# A minibinder against a HIT-like protein from Acidithrix

The starting design is a 66-residue minibinder that lays two helices and a strand against its target, a HIT-like protein from Acidithrix. All structures and changes in binding described here come from computation, not experiment.

Target sequence: MGYIIYQDLETTAFLDRSPVVKGHVLVVPNAHILEKTKCDPQTLGSLVVVVKKVAQCQRAALKASGNLIFNNNVIGQSVAHLHFHVVPRSNHDGYRASSSPSLKYESQQQMQYYREILGASI

Starting binder: MIIITVPKGNFKEFVEAMVLMYLNYMRALENGDEDPAEVEIEDDEEEDDDDDDEELRELVRELLEQ

Backbone model:
Amino acid sequence: MGYIIYQDLETTAFLDRSPVVKGHVLVVPNAHILEKTKCDPQTLGSLVVVVKKVAQCQRAALKASGNLIFNNNVIGQSVAHLHFHVVPRSNHDGYRASSSPSLKYESQQQMQYYREILGASI
Amino acid sequence: MIIITVPKGNFKEFVEAMVLMYLNYMRALENGDEDPAEVEIEDDEEEDDDDDDEELRELVRELLEQ
């Protein structure tokens, strides 16, 4: 069970439980898309639309100054399909979010708070 | 590693970067390579019209069919 901030028929966006930065969101297709199978254009378009919405939401709700977006599958481990990572950035520079150690939310209430403010803004 | 920086306020460049990132990811999977691409977006207060969603989808389709 994840902390979903947005869901439609094609796409789900939810909080990463071990974020690079608090407010780190994952965007995934709802369909089972095999890891090595190309997305059809409709599915990728839906993913990109939601990534854009999440990035804007992070700016509006979390006061992020920008975003870092990446795909990163760990080959041979638990993830079988496409993930877009959307990470809010601060005004601090030189930071590589994709290589940074993960954090923990301080409580379930804190994680719920992030879900609520991102979900309300999206 | 490939890092793609998207200039402020450029909707088309954002979509192009996203598609390029996806295609690079797919290429790495097919080859069994680890080759992550990243897109960095500066905070942009410029346009975000709801009407852009359909234009965005069409551009993604066009780029994938190249």
């Amino acid at each position: 069970m994840g902390y979903i901030i947005y869901q439609d028929l094609e796409t789900t966006a939810f909080l990463d439980r071990s974020p690079v930065v608090k407010g780190h969101v994952l965007v995934v297709p709802n369909a089972h898309i095999l890891e090595k199978t190309k997305c059809d254009p409709q599915t990728l378009g839906s993913l990109v639309v939601v990534v854009k919405k999440v990035a804007q939401c992070q700016r509006a709700a979390l006061k992020a100054s920008g975003n870092l977006i990446f795909n990163n599958n760990v080959i041979g481990q638990s993830v079988a399909h496409l993930h877009f990572h959307v990470v809010p950035r601060s005004n601090h520079d030189g930071y590589r979010a994709s290589s940074s150690p993960s954090l923990k939310y301080e409580s379930q209430q804190q994680m719920q708070y992030y879900r609520e403010i991102l979900g309300a803004s999206i | 590693m490939i890092i793609i920086t998207v200039p402020k306020g450029n909707f088309k460049e954002f979509v192009e970067a996203m598609v390029l990132m996806y295609l690079n990811y797919m290429r790495a999977l097919e080859n069994g390579d680890e080759d992550p691409a990243e897109v960095e977006i500066e905070d942009d207060e410029e346009e975000d019209d709801d009407d852009d969603d359909e234009e965005l989808r069409e551009l993604v389709r066009e780029l994938l069919e190249q």

The binder's first helix sets Phe14, Met18, Met21 and Tyr22 against a largely nonpolar target surface that includes Leu44, Val48, Ile69 and Phe84. Its second strand pairs with the target's backbone at Asn67 and Ile69, and its second helix lies along the target helix that begins at Pro41. Each round mutates the running best, initially this design, and is compared with it.

## The strands and the acidic loop

What happens when the binder takes Glu40 to Ala in its second strand and Asp48 to Tyr in the following loop? Predicted binding is about unchanged, and neither mutation is kept. Salt bridges to the target's Arg89 and Lys52 disappear, while Tyr48 rests against Lys52 and hydrogen-bonds to Gln56 through backbone. The binder's Asp43 also trades its backbone bond with the target's Ser65 for one to Arg59. The bridges may be dispensable, or the new contacts may compensate.

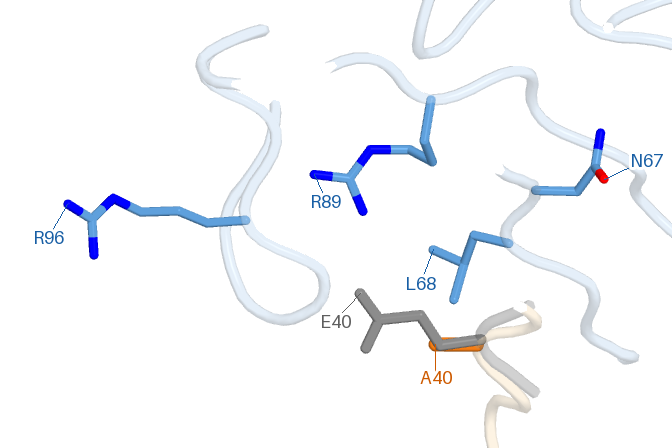
Glu40 to Ala near the target's Leu68 and Arg89, with the old side chain gray, the new one orange and target residues blue. Each close-up shows one of several predicted models, with close polar atoms joined by dashes; the discussion ignores those that don't recur across predictions.

How does Ile3 to Lys, in the binder's first strand, fare? The variant is far less likely to bind, by the model, and is dropped. Ile3 has no consistent contact with the target, yet the variant cannot be placed reliably. The isoleucine may support the binder's own fold, a job poorly suited to a charged side chain.

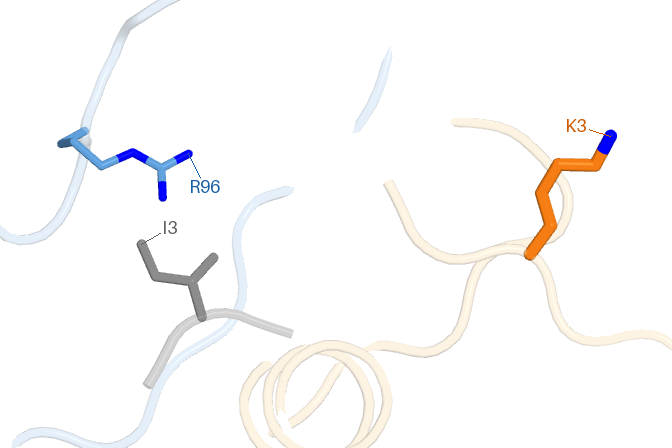
Ile3 to Lys, overlaid on the earlier pose, with the target's Arg96.

What about Ile3 to Trp together with Met18 to Ala in the first helix? This is a much poorer predicted binder, with no dependable pose, and is discarded. Met18 normally reaches the target's Val48, Val51, Ile69 and Phe84, so alanine would probably leave a hollow. But position 3 is sensitive too, and either mutation could be responsible.

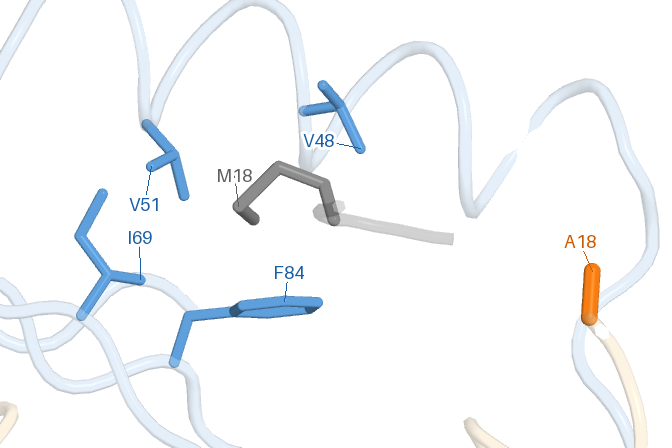
Met18 to Ala, overlaid on the earlier pose, with the target's Val48, Val51, Ile69 and Phe84.

Does Asp43 to Glu, just past the binder's second strand, make a difference? It is computed to be unfavorable and is not kept. Asp43 lies against the target's Arg59 and Ser65 and shares a backbone hydrogen bond with Ser65, whereas glutamate only grazes them. The charge is the same, so the extra length probably fits this loop less well.

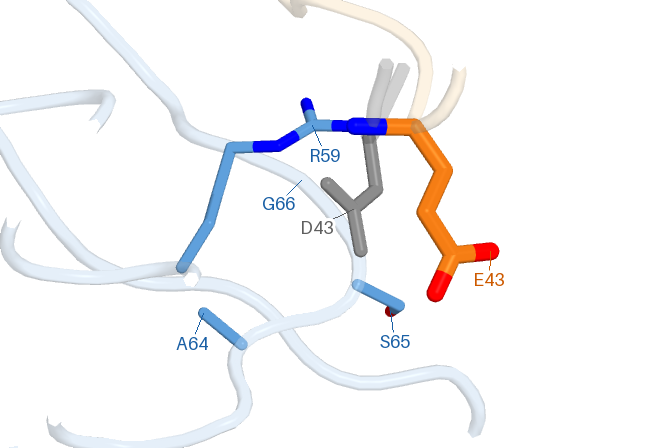
Asp43 to Glu beside the target's Arg59 and Ser65.

## The helix faces and the pairing strand

What does Leu56 to Phe do in the binder's second helix? The variant is expected to be a much weaker binder and is set aside. Leucine nestles against the target's Val48 and Val49, but with phenylalanine the model finds no convincing arrangement. Both are nonpolar, which suggests that the broad, rigid ring is the wrong shape here.

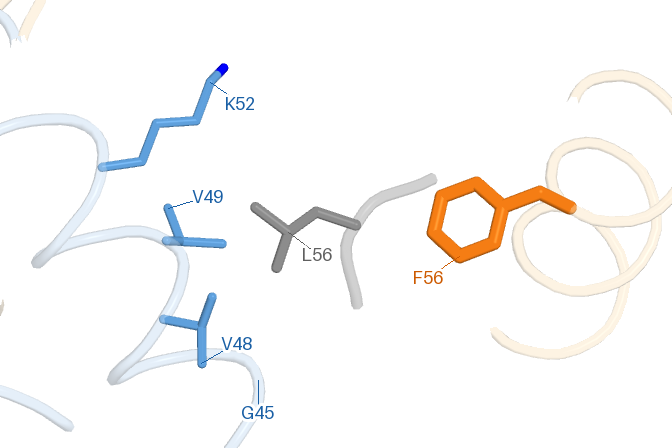
Leu56 to Phe, overlaid on the earlier pose, with the target's Val48, Val49 and Lys52.

And Pro36 to Met, in the binder's second strand? This mutation is computed to be favorable and enters the running best. Proline hardly reaches the target's Asn71, while methionine lies against Asn72 and Ser98. The binder's Lys8 and Ile41 also gain contact with the target's Arg59 and Asn67, respectively. Longer reach may explain the gain, as may relieving the strand of proline's constrained backbone.

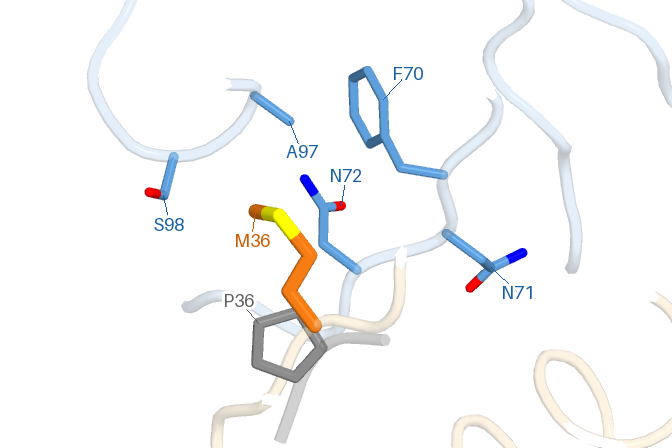
Pro36 to Met near the target's Phe70, Asn71, Asn72 and Ser98.

How does the binder respond to Phe11 to Glu in the first helix and Glu65 to Tyr in the second? It becomes far less likely to bind, by the model, so both are dropped. The original residues only brush the target's Lys52 and Pro41, respectively, and such light contacts do not explain why the pose becomes uncertain. Phe11 might help hold the binder together, but neither mutation is tested alone.

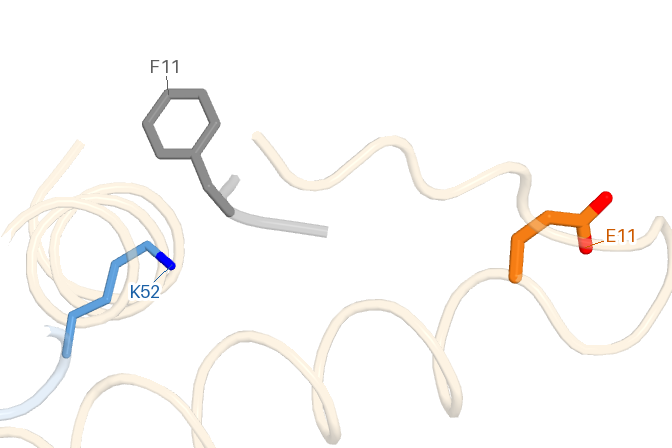
Phe11 to Glu, overlaid on the earlier pose, with the target's Lys52.

What follows from Tyr25 to Leu in the first helix and Glu38 to Ile in the second strand? The result is a better predicted binder, and both are carried forward. Tyr25 touches the target's Asn71, Asn72 and Leu82, while leucine settles on Asn71 and Asn73, with the binder's Leu29 joining it at Asn73. Ile38 keeps glutamate's contact with the target's Leu68 but gives up Phe70. Isoleucine favors strands and suits a nonpolar neighbor, though the credit belongs to the pair.

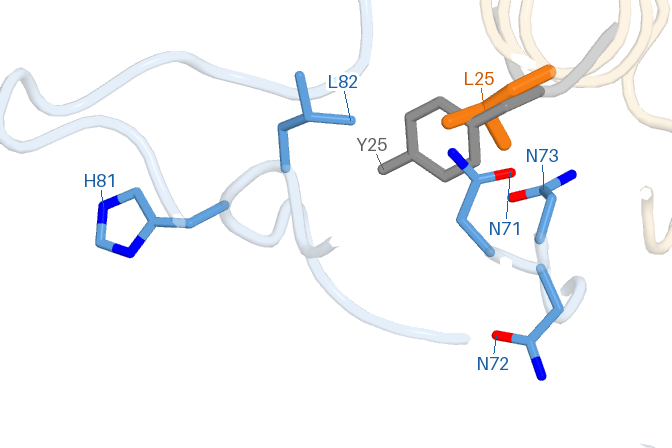
Tyr25 to Leu among the target's Asn71, Asn72, Asn73 and Leu82.

## Around the target's strand and flanking loops

Do Glu34 to Ala, in the loop before the binder's second strand, and Val39 to Ile, within that strand, shift the prediction? Expected binding stays about level, and neither is adopted. Ala34 still touches the target's Ile75 but loses glutamate's hydrogen bond to that residue's backbone and its contact with Val74. Ile39 retains the backbone pairing with the target's Ile69, which does not directly involve the side chain.

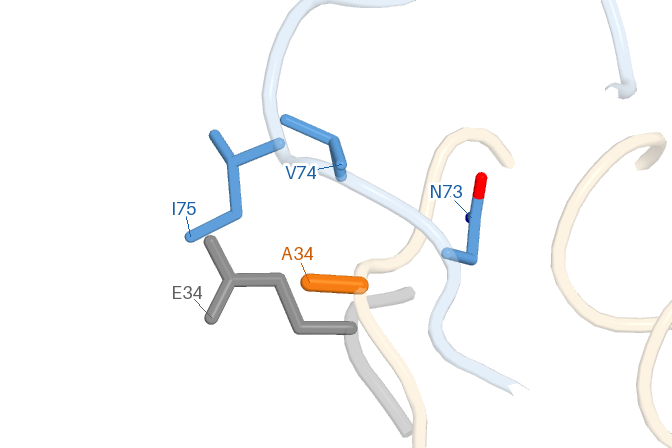
Glu34 to Ala beside the target's Val74 and Ile75.

What comes of Asp35 to Ser at the start of the binder's second strand and Asp51 to Met in its acidic loop? This variant is expected to be a stronger binder and becomes the running best. Ser35 gives up a backbone hydrogen bond with the target's Asn73, and Met51 loses the salt bridge to Lys52 without finding a lasting partner. Elsewhere, the binder's Phe11 and Asp53 engage Lys52 and Asp43 regains its backbone bond to Ser65, although Asp48 loses a bridge to Arg59. The benefit may come from this rearrangement or from thinning the binder's crowded negative charge, since local contacts do not account for it.

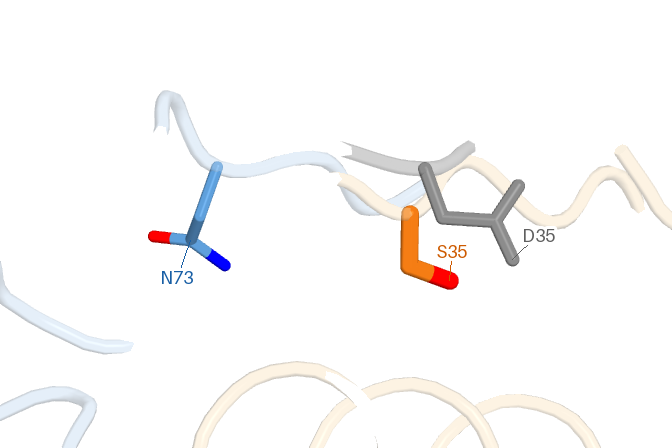
Asp35 to Ser next to the target's Asn73.

Does the binder respond to Met26 to Leu in its first helix along with Glu34 to Asp? The pair is computed to be roughly neutral and is left behind. Position 26 still leans on the target's Lys38, and position 34 on Ile75. Each mutation preserves its residue's chemical character, which seems sufficient at these positions.

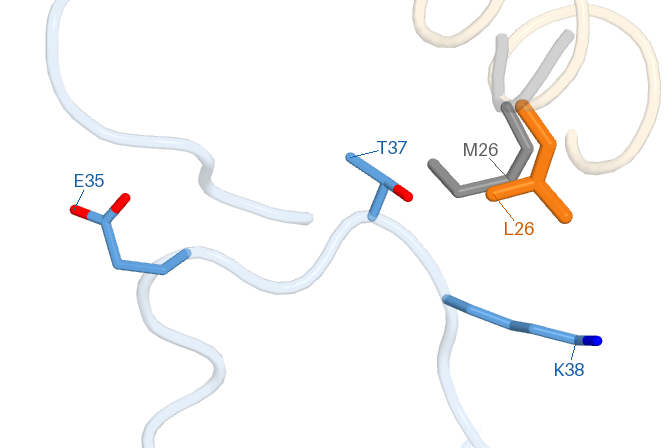
Met26 to Leu near the target's Glu35, Thr37 and Lys38.

How does Asp43 to Glu behave in the present running best? It gives a poorer predicted binder and is again rejected. Glutamate still touches the target's Ser65, but the backbone hydrogen bond is gone. That bond also vanishes in the first round with no net cost, so aspartate's advantage may lie more broadly in how it shapes the loop.

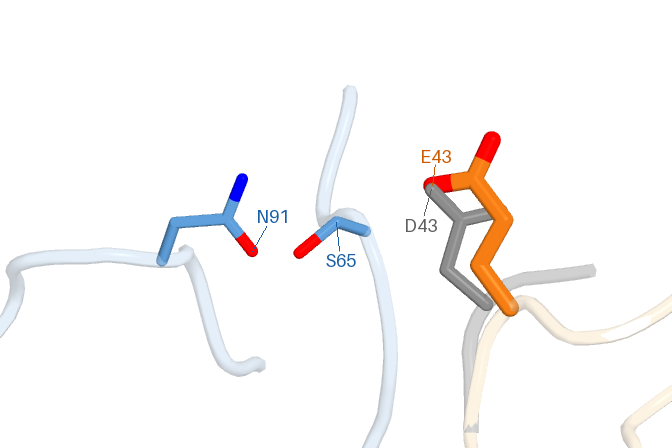
Asp43 to Glu with the target's Ser65 and Asn91.

What does Val39 to Ile do by itself? The variant is about as likely to bind, by the model, and valine stays. Backbone pairing with the target's Ile69 persists, while the binder's Met18 slips off that residue and Met21 reaches the target's Asn71. Both branched side chains appear to serve the strand equally well.

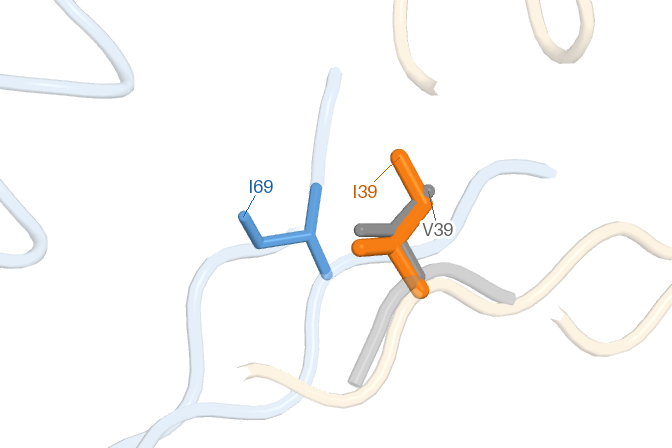
Val39 to Ile opposite the target's Ile69.

What about Ala37 to Gly, in the same binder strand? Predicted binding hardly moves, and the mutation is not retained. Alanine skims the target's Ile69, Phe70 and Asn71, whereas glycine forms a backbone hydrogen bond with Asn71. Glycine's added flexibility may offset whatever that bond provides.

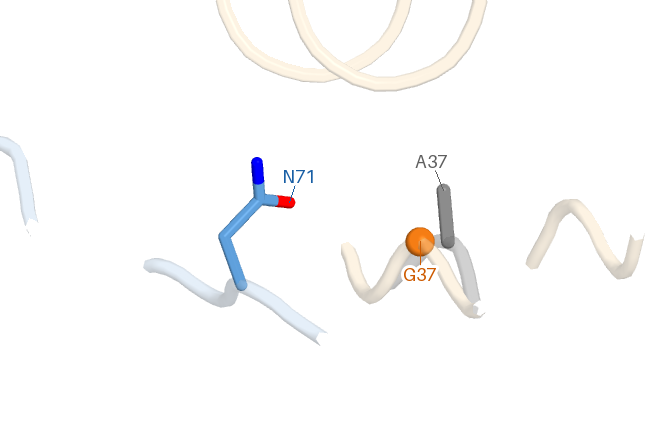
Ala37 to Gly opposite the target's Asn71.

## The binder's second helix

Does Arg57 to Lys alter this helix's fit? The variant is an about equally good predicted binder, so arginine remains. Arg57 forms a salt bridge with the target's Glu10, hydrogen-bonds to Ser46 and rests on Val49. Lysine only lies against Gly45 and Val49, suggesting that those polar bonds contribute little overall.

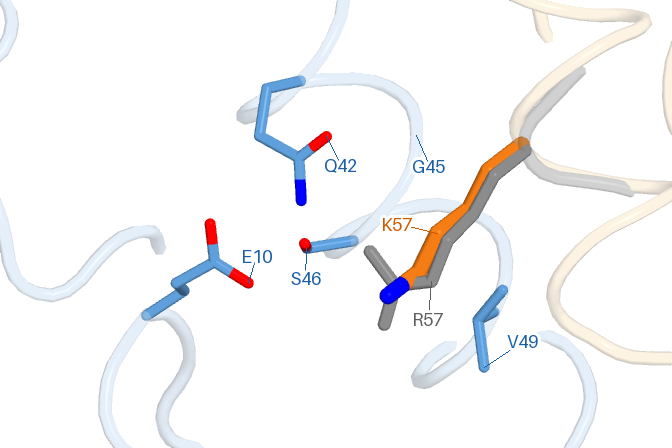
Arg57 to Lys with the target's Glu10, Gly45, Ser46 and Val49.

What happens with Arg57 to Gln combined with Leu64 to Tyr? The pair is computed to be strongly unfavorable and is discarded. Gln57 keeps the hydrogen bond to the target's Ser46 but loses Glu10 and Val49. Tyr64 retains leucine's contacts with Pro41 and Leu44, adding Lys38 and a hydrogen bond to the Cys39 backbone. Meanwhile, the binder's Phe14 leaves the target's Val48 and Val51. The bulky ring may disturb how the helices sit, although a cost from glutamine cannot be excluded.

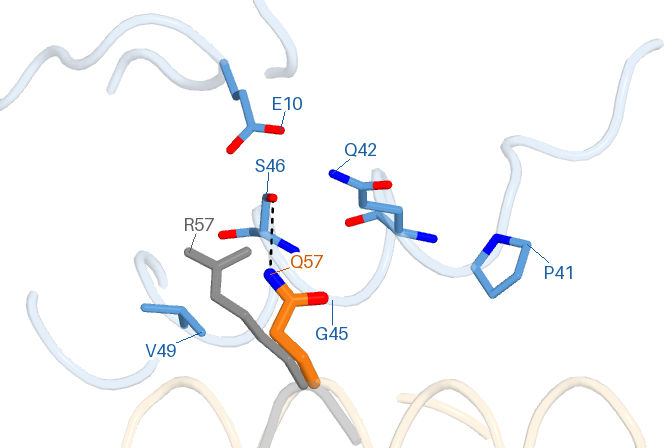
Arg57 to Gln with the target's Glu10, Gly45, Ser46 and Val49.

How do Leu56 to Glu and Leu64 to Val fare together? The variant is expected to be a weaker binder, and neither mutation is kept. Glu56 gains a salt bridge with the target's Lys52 but loses leucine's contact with Val49, and the shorter Val64 scarcely reaches Pro41 and Leu44. The new charge pair apparently cannot make up for the lost nonpolar contact, though the cost cannot be assigned to one position.

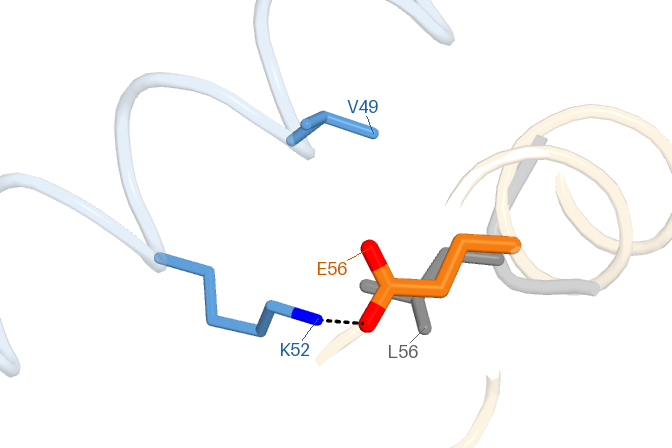
Leu56 to Glu beside the target's Val49 and Lys52.

## What this target wants from a binder

The best design overall carries Tyr25 to Leu, Asp35 to Ser, Pro36 to Met, Glu38 to Ile and Asp51 to Met. It is a far better predicted binder than the start, with a confidently modelled interface.

Final binder: MIIITVPKGNFKEFVEAMVLMYLNLMRALENGDESMAIVEIEDDEEEDDDMDDEELRELVRELLEQ

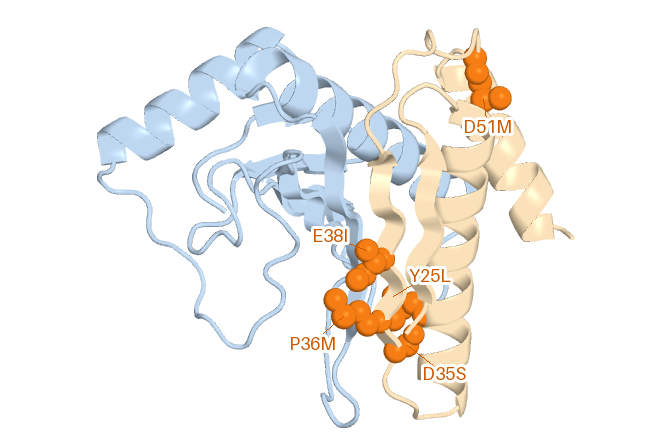
The final complex, with the target pale blue, the binder pale orange and side chains that differ from the start as orange spheres.

The predictions favor a nonpolar or aromatic face on the binder's first helix. Phe14, Met18, Met21 and Tyr22 cover the target's Leu44, Val48, Val51, Ile69 and Phe84, although none is mutated alone. On the second helix, the predictions favor medium-sized aliphatic residues: Leu56 against the target's Val49, and Leu64 against Pro41 and Leu44. Binder position 57 accepts arginine or lysine.

Along the target's Asn67 to Asn73 strand, the predictions favor backbone pairing through binder positions 39 and 41, with valine or isoleucine at 39, methionine over proline at 36 and aspartate over glutamate at 43. Leu25 with Ile38, and Ser35 with Met51, are supported only as pairs.

The predictions argue against lysine at binder position 3 and phenylalanine at 56, and advise caution with Phe11, Met18 and Leu64, each replaced only in pairs that fare worse. An added salt bridge or hydrogen bond is no assurance of better predicted binding, especially when nonpolar contact is lost along the way.